# Reading a minibinder's interface with a YlxR domain, substitution by substitution

An arginine projects from one strand of the target, a YlxR domain-containing protein from Streptomyces, with a leucine as its next neighbour. The site around it includes more arginines, a glycine-containing loop and the strand that begins the chain.

Target sequence: MLSMRCVNCAGTVQDFRRLTDAEKTYVAGQKPKHTRLGAYYRCSREGCLRFQRLGNHKDGGSFPKPETKAPGKDSELEAKAKG

Starting minibinder, 94 residues: SRAQRAMNDLQEALKALISGNSDLAEEFIRKYPSRRIARKLRRAKRKARRLRKKGLSKKEVQEYSQDPFDEALEAVREEYPGKVVVNIDWPDGD

Computed backbone of the complex, before any changes:
């Protein structure tokens, strides 16, 4: 278990996990060509988009917000049918 | 915890390397015997030493030594697994 101060969570200590391959691809586009992508970890707090380097928490950024699907009408109908 | 003590000791050794002092790194290698750790930390020592000989600032030495430093951190995390909090405040004054 690895924890660091998360820049996006007001410096509070959060658990971090290794990046997925897709996340590494995004970080590769944000960093210089020779950047060691395995050095970056992602904050595990729900909704947080922070990635940062293990040895340097100031070296990081944020993943883009996921697009929100709007299933509200369908979800409401689905819940009513189950209910 | 043992993992947290190893990580704290490593962080101090790496900070000392940036400042031109390799004693803590060699003490770390003796205190935490591992072929992999010794290899990674000595690589970090050689890199930091070369950069300091070029007259680079502490900030520049840290920046250009990040890869071997990361490898040393990873080696210690693998050899001493467990819960660890890692927050390194690198020296930045000359």
């Amino acid at each position: 278990m690895l924890s660091m101060r998360c820049v996006n969570c007001a410096g509070t200590v959060q658990d971090f996990r290794r990046l997925t391959d897709a996340e590494k691809t995004y970080v590769a586009g944000q960093k210089p060509k020779h950047t060691r992508l395995g050095a970056y970890y992602r904050c595990s707090r729900e909704g947080c988009l922070r990635f940062q380097r293990l040895g340097n928490h100031k070296d990081g950024g944020s993943f883009p917000k996921p697009e929100t699907k709007a299933p509200g009408k369908d979800s409401e109908l689905e819940a009513k049918a189950k209910g | 915890s043992r993992a947290q003590r190893a990580m704290n000791d490593l962080q101090e050794a790496l900070k000392a390397l940036i400042s031109g002092n390799s004693d803590l790194a060699e003490e770390f290698i003796r205190k935490y015997p591992s072929r992999r750790i010794a290899r990674k930390l000595r690589r970090a020592k050689r890199k930091a030493r070369r950069l300091r000989k070029k007259g680079l600032s502490k900030k520049e030495v840290q920046e250009y030594s990040q890869d071997p430093f990361d490898e040393a951190l990873e080696a210690v995390r693998e050899e001493y697994p467990g819960k660890v909090v890692v927050n390194i405040d690198w020296p930045d004054g000359d």

Every structure and outcome here is computed by a predictive model, and none is measured.

In the starting design, the binder's fourth helix lies across the target's Arg53, Leu54 and Arg36. The binder's strand, Lys83 to Val86, pairs with the target's first strand, and the loop after it reaches the target's Arg5 and Gly55. Each mutant of the binder is compared with the baseline, the best design so far, and its substitutions carry forward only if it becomes the new baseline.

## 1. Leucine in place of Asp70

Asp70, on the binder's fourth helix, rests against the target's Ala39 and forms a salt bridge with its Arg53. Against the target, leucine here makes for a far worse predicted binder. The model finds no reliable placement for the mutant. Leucine is close to aspartate in size but uncharged, so the likely cost is leaving Arg53 without this acidic partner.

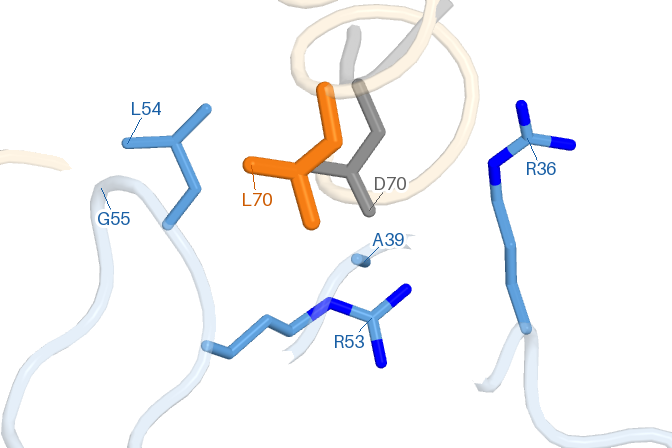
Leucine (orange) in place of Asp70 (gray), with the target's Arg36, Ala39, Arg53, Leu54 and Gly55 in blue. Here and below, any dashes link polar atoms that lie close in one sampled model; the text goes by what most predictions agree on, which may be fewer bonds.

## 2. Glutamate in place of Asp9, aspartate in place of Asn87

Asp9, on the first helix, has no lasting contact with the target. Asn87, in a loop, lies against the target's Arg5 and hydrogen-bonds to its backbone. Put simply, the pair is predicted to make this binder stick about as before, and the baseline stays.

Asp87 trades the hydrogen bond for a salt bridge with Arg5, and the binder's Ile88 now meets the target's Gly55. Gains and losses may cancel: a new salt bridge need not be a net benefit.

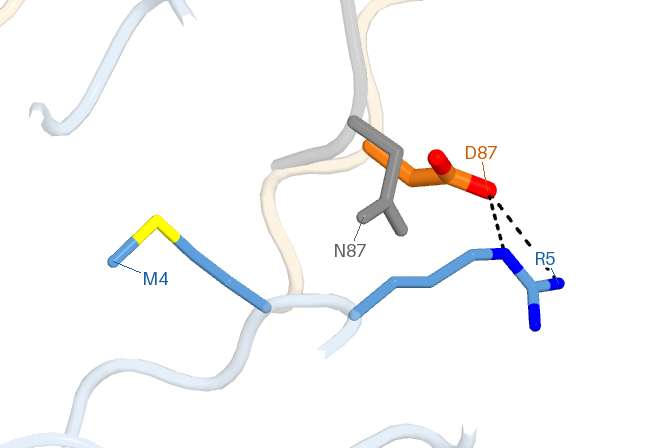
Aspartate in place of Asn87, beside the target's Met4 and Arg5.

## 3. Leucine in place of Gly82

Gly82, in the loop leading into the binder's strand, only grazes the target's Met1. With leucine, the modelled association seems to deteriorate sharply, and no convincing complex emerges. Glycine allows backbone angles that other residues resist, and the loop may need them to line up the strand.

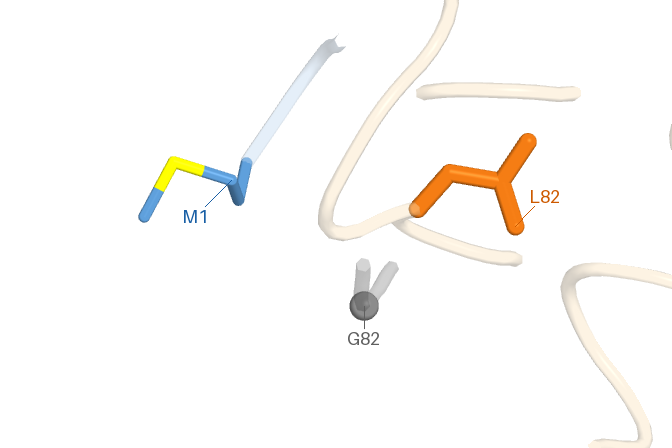
Leucine in place of Gly82, laid onto the earlier design's pose, near the target's Met1.

## 4. Asparagine in place of Trp90

Trp90, in the binder's closing loop, lies against the target's Gly55 and hydrogen-bonds to its backbone. Against the target, asparagine makes for a much poorer binder in the prediction, with no dependable docking. Asparagine can also donate a hydrogen bond, but it probably lacks the reach and broad surface of the indole ring.

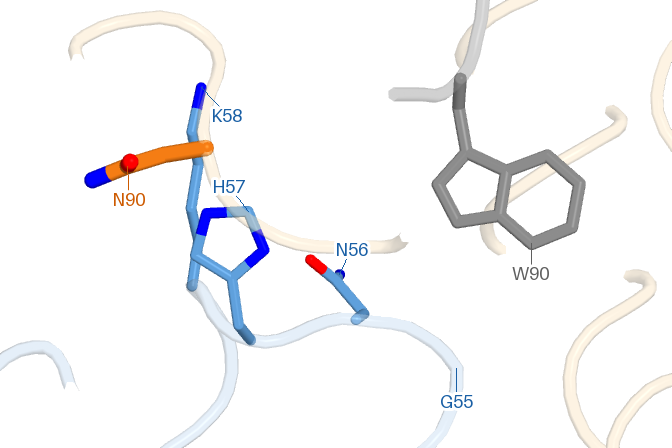
Asparagine in place of Trp90, overlaid on the earlier pose, with the target's Gly55, Asn56, His57 and Lys58.

## 5. Lysine in place of Asp67, leucine in place of Glu71

On the fourth helix, Asp67 touches the target's Arg36 and forms a salt bridge with its Arg53, while Glu71 just brushes Arg36. Put simply, these substitutions are expected to make the binder stick far less tightly. Its position becomes uncertain. Replacing acids with a positive charge and a hydrocarbon plausibly suits these arginines poorly, though neither substitution can be blamed alone.

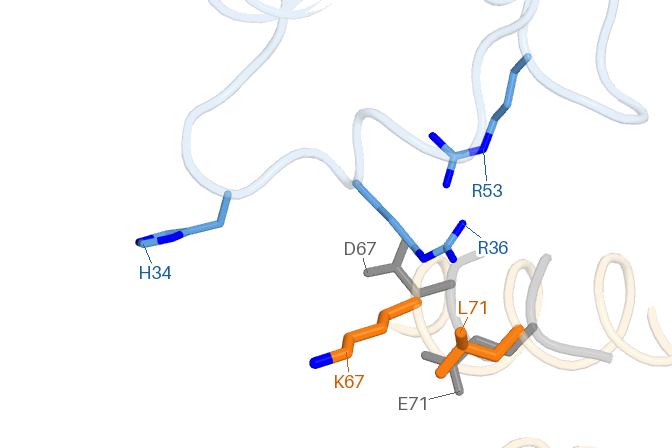
Lysine and leucine in place of Asp67 and Glu71, with the target's His34, Arg36 and Arg53.

## 6. Leucine in place of Lys83

Lys83 begins the binder's strand and leans on the target's Met1. With leucine, the computed association seems to deteriorate greatly, and the model cannot settle on a complex. Leucine looks like a natural partner for methionine, but lysine's unbranched chain or its charge may matter more here.

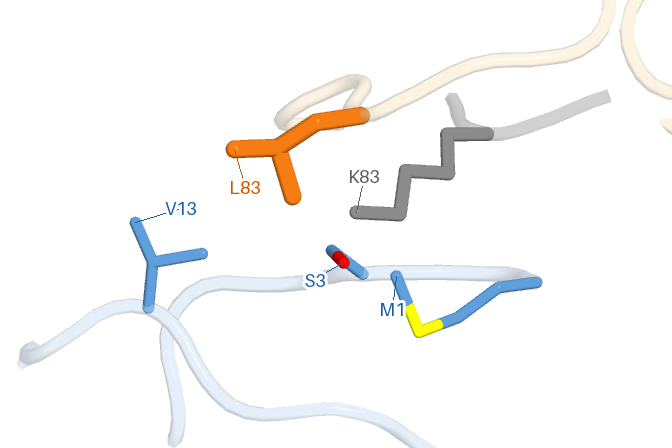
Leucine in place of Lys83, with the target's Met1, Ser3 and Val13.

## 7. Valine in place of Ile18, lysine in place of Tyr64

Neither Ile18, on the first helix, nor Tyr64, on the fourth, keeps in contact with the target. Against the target, the pair makes for a better predicted binder and becomes the baseline. The new residues make no steady contact either, so contacts do not explain the gain. An effect on the binder's own fold is possible, and the credit cannot be divided.

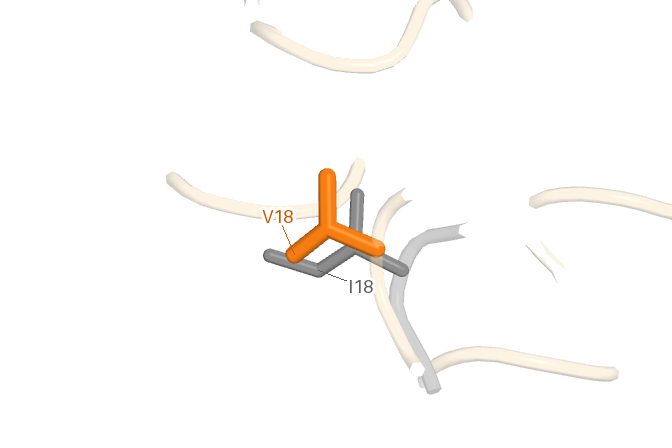
Valine in place of Ile18, with no target residue near enough to draw.

## 8. Threonine in place of Trp90

In the new baseline, Trp90 still hydrogen-bonds to the backbone of the target's Gly55. Put simply, threonine is predicted to make this binder stick much less tightly. No trustworthy arrangement is found. Threonine and asparagine are both small and polar, which suggests that a hydrogen-bonding group is not enough without tryptophan's size.

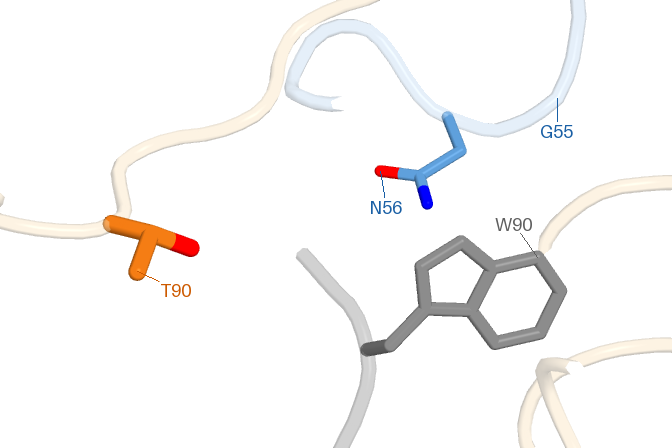
Threonine in place of Trp90, set onto the earlier pose, beside the target's Gly55 and Asn56.

## 9. Arginine in place of Gln62

Gln62, on the fourth helix, skims the target's Gly55 and Asn56. With arginine, the modelled association seems to deteriorate. Arg62 keeps only a faint touch on Asn56. So small a change in contacts explains little, although added positive charge may be unwelcome near an arginine-rich surface.

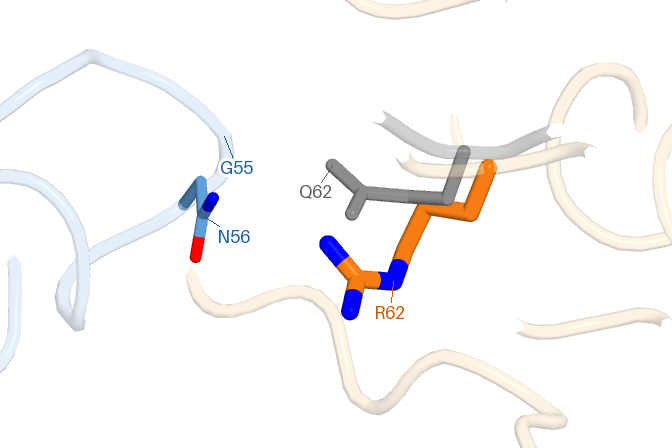
Arginine in place of Gln62, near the target's Gly55 and Asn56.

## 10. Leucine in place of Gly82, on the current baseline

This substitution now joins Val18 and Lys64, in a design where Gly82 still only brushes the target's Met1. Against the target, leucine again makes for a far worse predicted binder, with no reliable placement. The repeat supports the inference that this loop needs glycine's flexibility or small size.

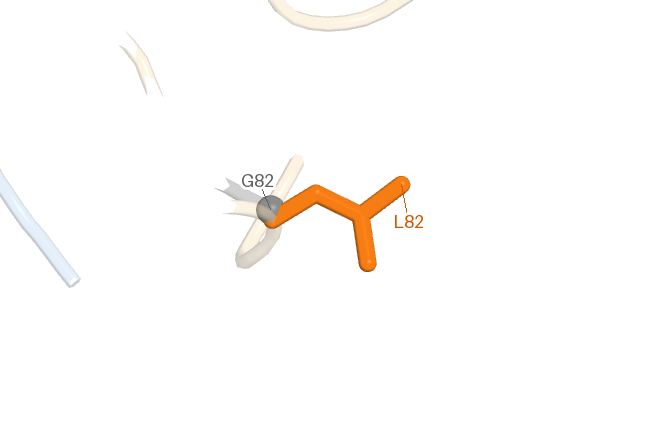
Leucine in place of Gly82, with no target residue close enough to show.

## 11. Isoleucine in place of Gln66, glutamate in place of Asp70

Both fourth-helix residues meet the target's Arg53, Gln66 by packing and Asp70 through a salt bridge. Put simply, the pair is expected to make this binder stick far less tightly, and the bound arrangement is left in doubt. Charge is conserved, so geometry or polarity may be responsible. Glutamate reaches farther than aspartate, and isoleucine is branched and nonpolar, but their effects cannot be separated here.

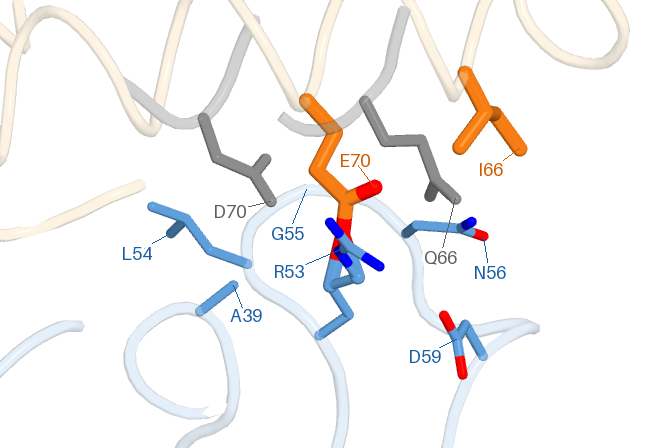
Isoleucine and glutamate in place of Gln66 and Asp70, with target residues including Ala39, Arg53 and Asn56.

## 12. Alanine in place of Glu74

In this baseline, Glu74 on the fourth helix forms a salt bridge with the target's Arg18 and a hydrogen bond with its Tyr41. With alanine, the computed association seems to weaken. Ala74 holds no lasting contact, and the loss of the carboxylate's polar interactions is the likely cause.

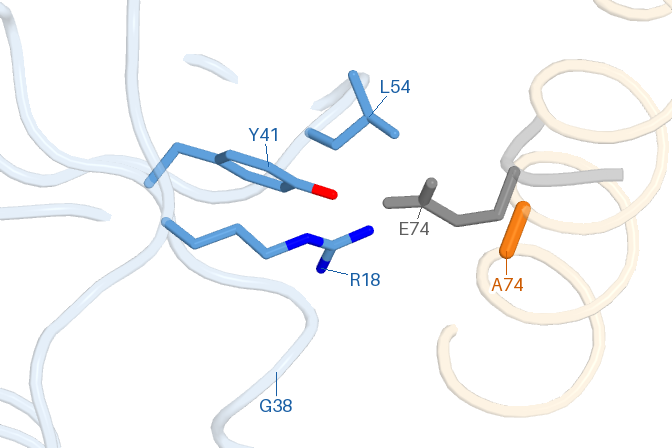
Alanine in place of Glu74, with the target's Arg18, Gly38, Tyr41 and Leu54.

## 13. Aspartate in place of Gly93

Gly93, in the binder's tail, has no regular partner on the target. Against the target, aspartate makes for a better binder in the prediction, and this mutant becomes the baseline. Asp93 has no regular partner either, so no contact accounts for the result. Long-range attraction to the basic site, or a less floppy tail, might contribute.

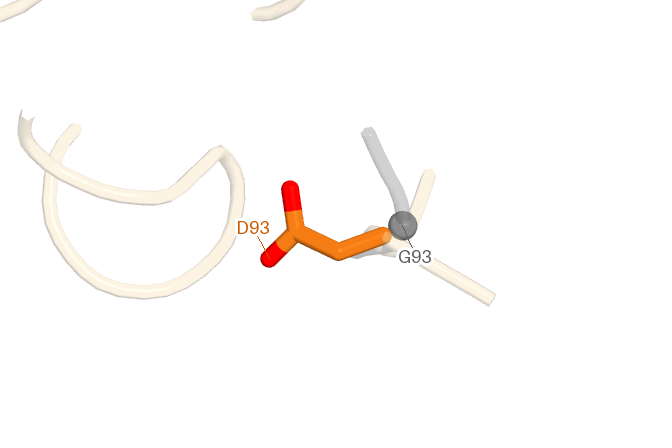
Aspartate in place of Gly93, with no target residue within drawing distance.

## 14. Isoleucine in place of Lys83

Lys83, on the binder's strand, still rests on the target's Met1. Put simply, isoleucine is predicted to make this binder stick much less tightly, with no credible complex. Isoleucine generally favors strands, yet it fares as leucine does. The position seems to prefer something long, flexible or charged to a branched hydrocarbon.

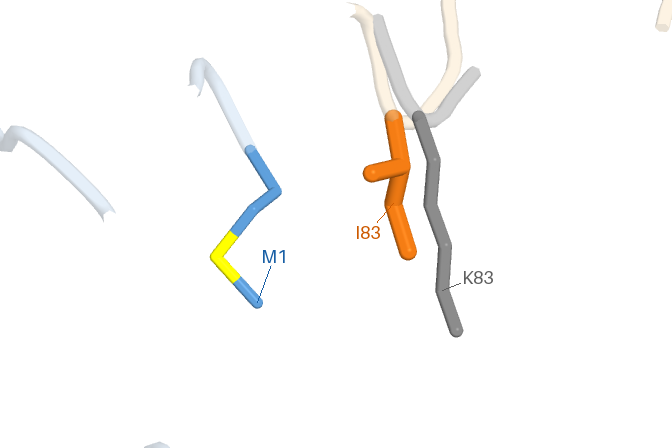
Isoleucine in place of Lys83, next to the target's Met1.

## 15. Isoleucine in place of Arg77

Arg77, on the fourth helix, touches the target's Leu2, hydrogen-bonds to its Tyr41 and sits near the like charge of its Arg18. With isoleucine, the modelled association seems to improve, and the substitution enters the baseline.

Ile77 nestles against the target's Leu54, and its neighbours adjust. The binder's Asp67 now presses on the target's Arg36, while the binder's Asp70 packs against the target's Arg53 and hydrogen-bonds to the backbone of its Gly55. The binder's Glu74 lets go of Arg18 and Tyr41, and its Asn87 loses the hydrogen bond to the target's Arg5. Relief of charge repulsion, together with nonpolar packing, probably outweighs these losses.

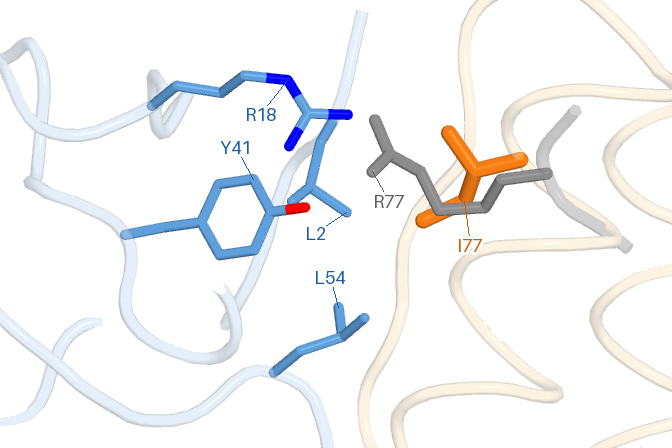
Isoleucine in place of Arg77, among the target's Leu2, Arg18, Tyr41 and Leu54.

## 16. Valine in place of Glu74

Glu74 now forms its salt bridge with the target's Arg36. Against the target, valine makes for a far worse predicted binder. Val74 only grazes the target's Tyr41 and Leu54, and the binder's Gln66 loses a hydrogen bond to the target's Asn56. As with alanine, the missing acid is the likely problem, whichever arginine it serves.

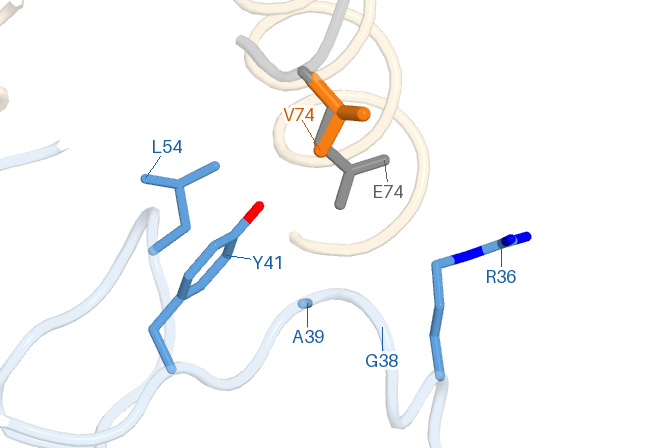
Valine in place of Glu74, with target residues including Arg36, Tyr41 and Leu54.

## 17. Glutamate in place of Asp92

Asp92 lies in the binder's tail without a stable contact on the target. Put simply, glutamate is expected to leave this binder sticking much as before, and it is not kept. Glu92 is similarly unengaged, and a longer side chain of the same charge presumably changes little there.

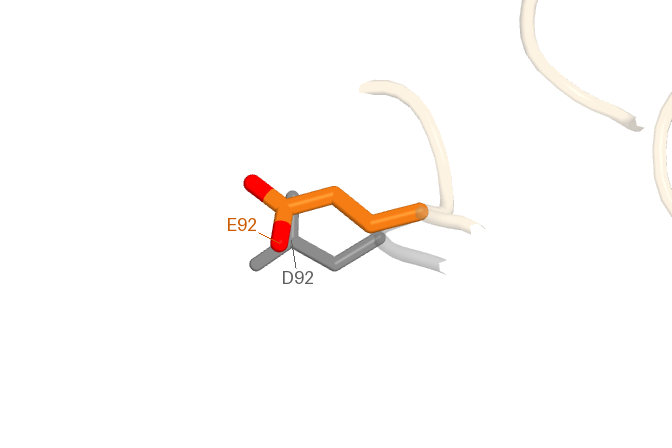
Glutamate in place of Asp92, with no target residue near enough to appear.

## 18. Lysine in place of Arg49

Arg49, on the third helix, makes no sustained contact with the target. With lysine, the computed association seems to hold, and the baseline is unchanged. Lys49 finds no partner on the target either, so exchanging one basic residue for another probably goes unnoticed at the interface.

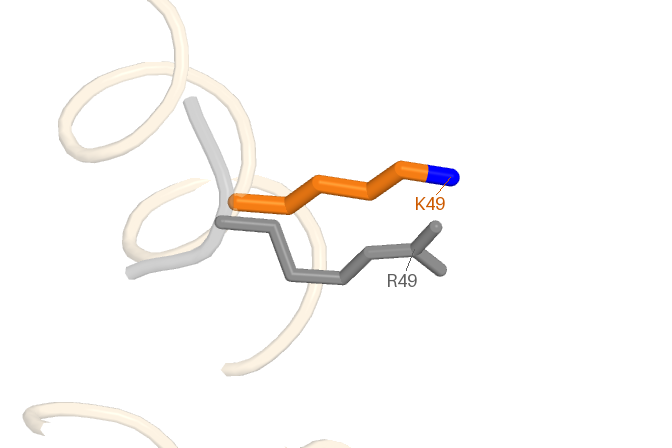
Lysine in place of Arg49, with no target residue close enough to draw.

## 19. Asparagine in place of Asp67, serine in place of Glu74

On the fourth helix, Asp67 lies against the target's Arg36 and pairs with the charge of its Arg53, while Glu74 forms a salt bridge with Arg36. Against the target, these substitutions make for a much worse predicted binder.

Asn67 keeps only a hydrogen bond to Arg53, and Ser74 scarcely reaches the target's Gly38 and Leu54. The target's Gly55 gains contact with the binder's Ile88 but loses its hydrogen bond to the binder's Asp70. Lost charge pairing is the likely cause, though each substitution's share is unknown.

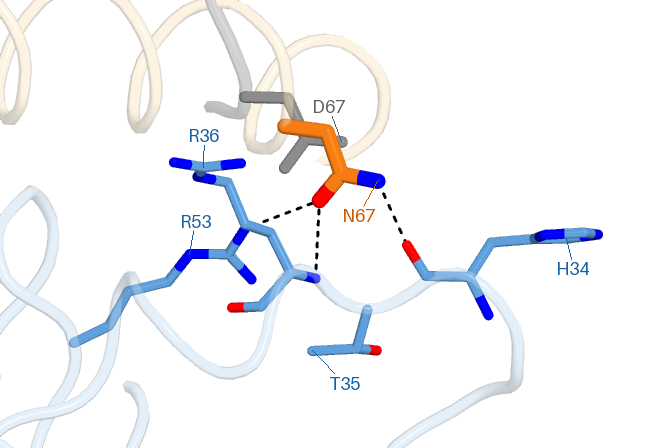
Asparagine in place of Asp67, with the target's His34, Thr35, Arg36 and Arg53.

## The resulting design

The best design is mutant 15, which carries Val18, Lys64, Ile77 and Asp93. It is predicted to be a far better binder than the starting design, and its interface is modelled with confidence.

Final sequence: SRAQRAMNDLQEALKALVSGNSDLAEEFIRKYPSRRIARKLRRAKRKARRLRKKGLSKKEVQEKSQDPFDEALEAVIEEYPGKVVVNIDWPDDD

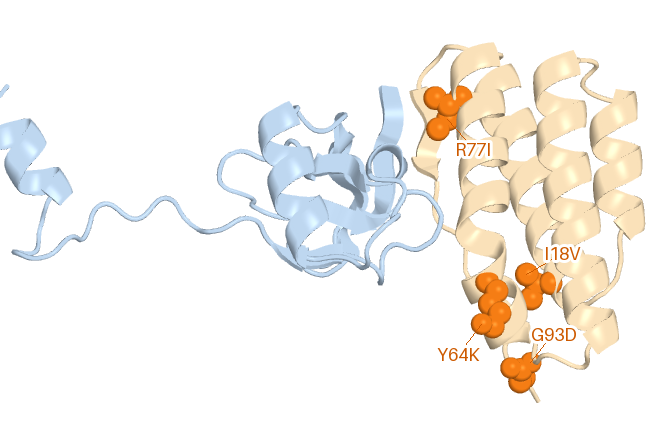
The final complex, with the target in pale blue, the binder in pale orange and the side chains that differ from the start as orange spheres.

## What this target wants from a binder

The predictions favor an acidic helix face opposite the target's arginines. The binder's Asp67 and Asp70 pair with the target's Arg53, and its Glu71 and Glu74 with the target's Arg36, while its Gln66 hydrogen-bonds to the target's Asn56. Single substitutions support the acids at 70 and 74; positions 66, 67 and 71 are tested only in pairs.

Beside these charges, the predictions favor nonpolar side chains around the target's Leu54, supplied by the binder's Leu73, Ile77 and Val86. The binder's valines at 84 to 86, never varied, lie along the target's first strand. Glycine at binder position 82, lysine at 83 and tryptophan at 90 are each strongly preferred to the replacements tried.

The predictions argue against neutralizing the helix's acids, or putting arginine at binder position 62 or 77, leucine at 82, branched hydrocarbons at 83 or small polar residues at 90. They also favor the binder's Asp93, and Val18 together with Lys64, so positions without steady contacts deserve testing too.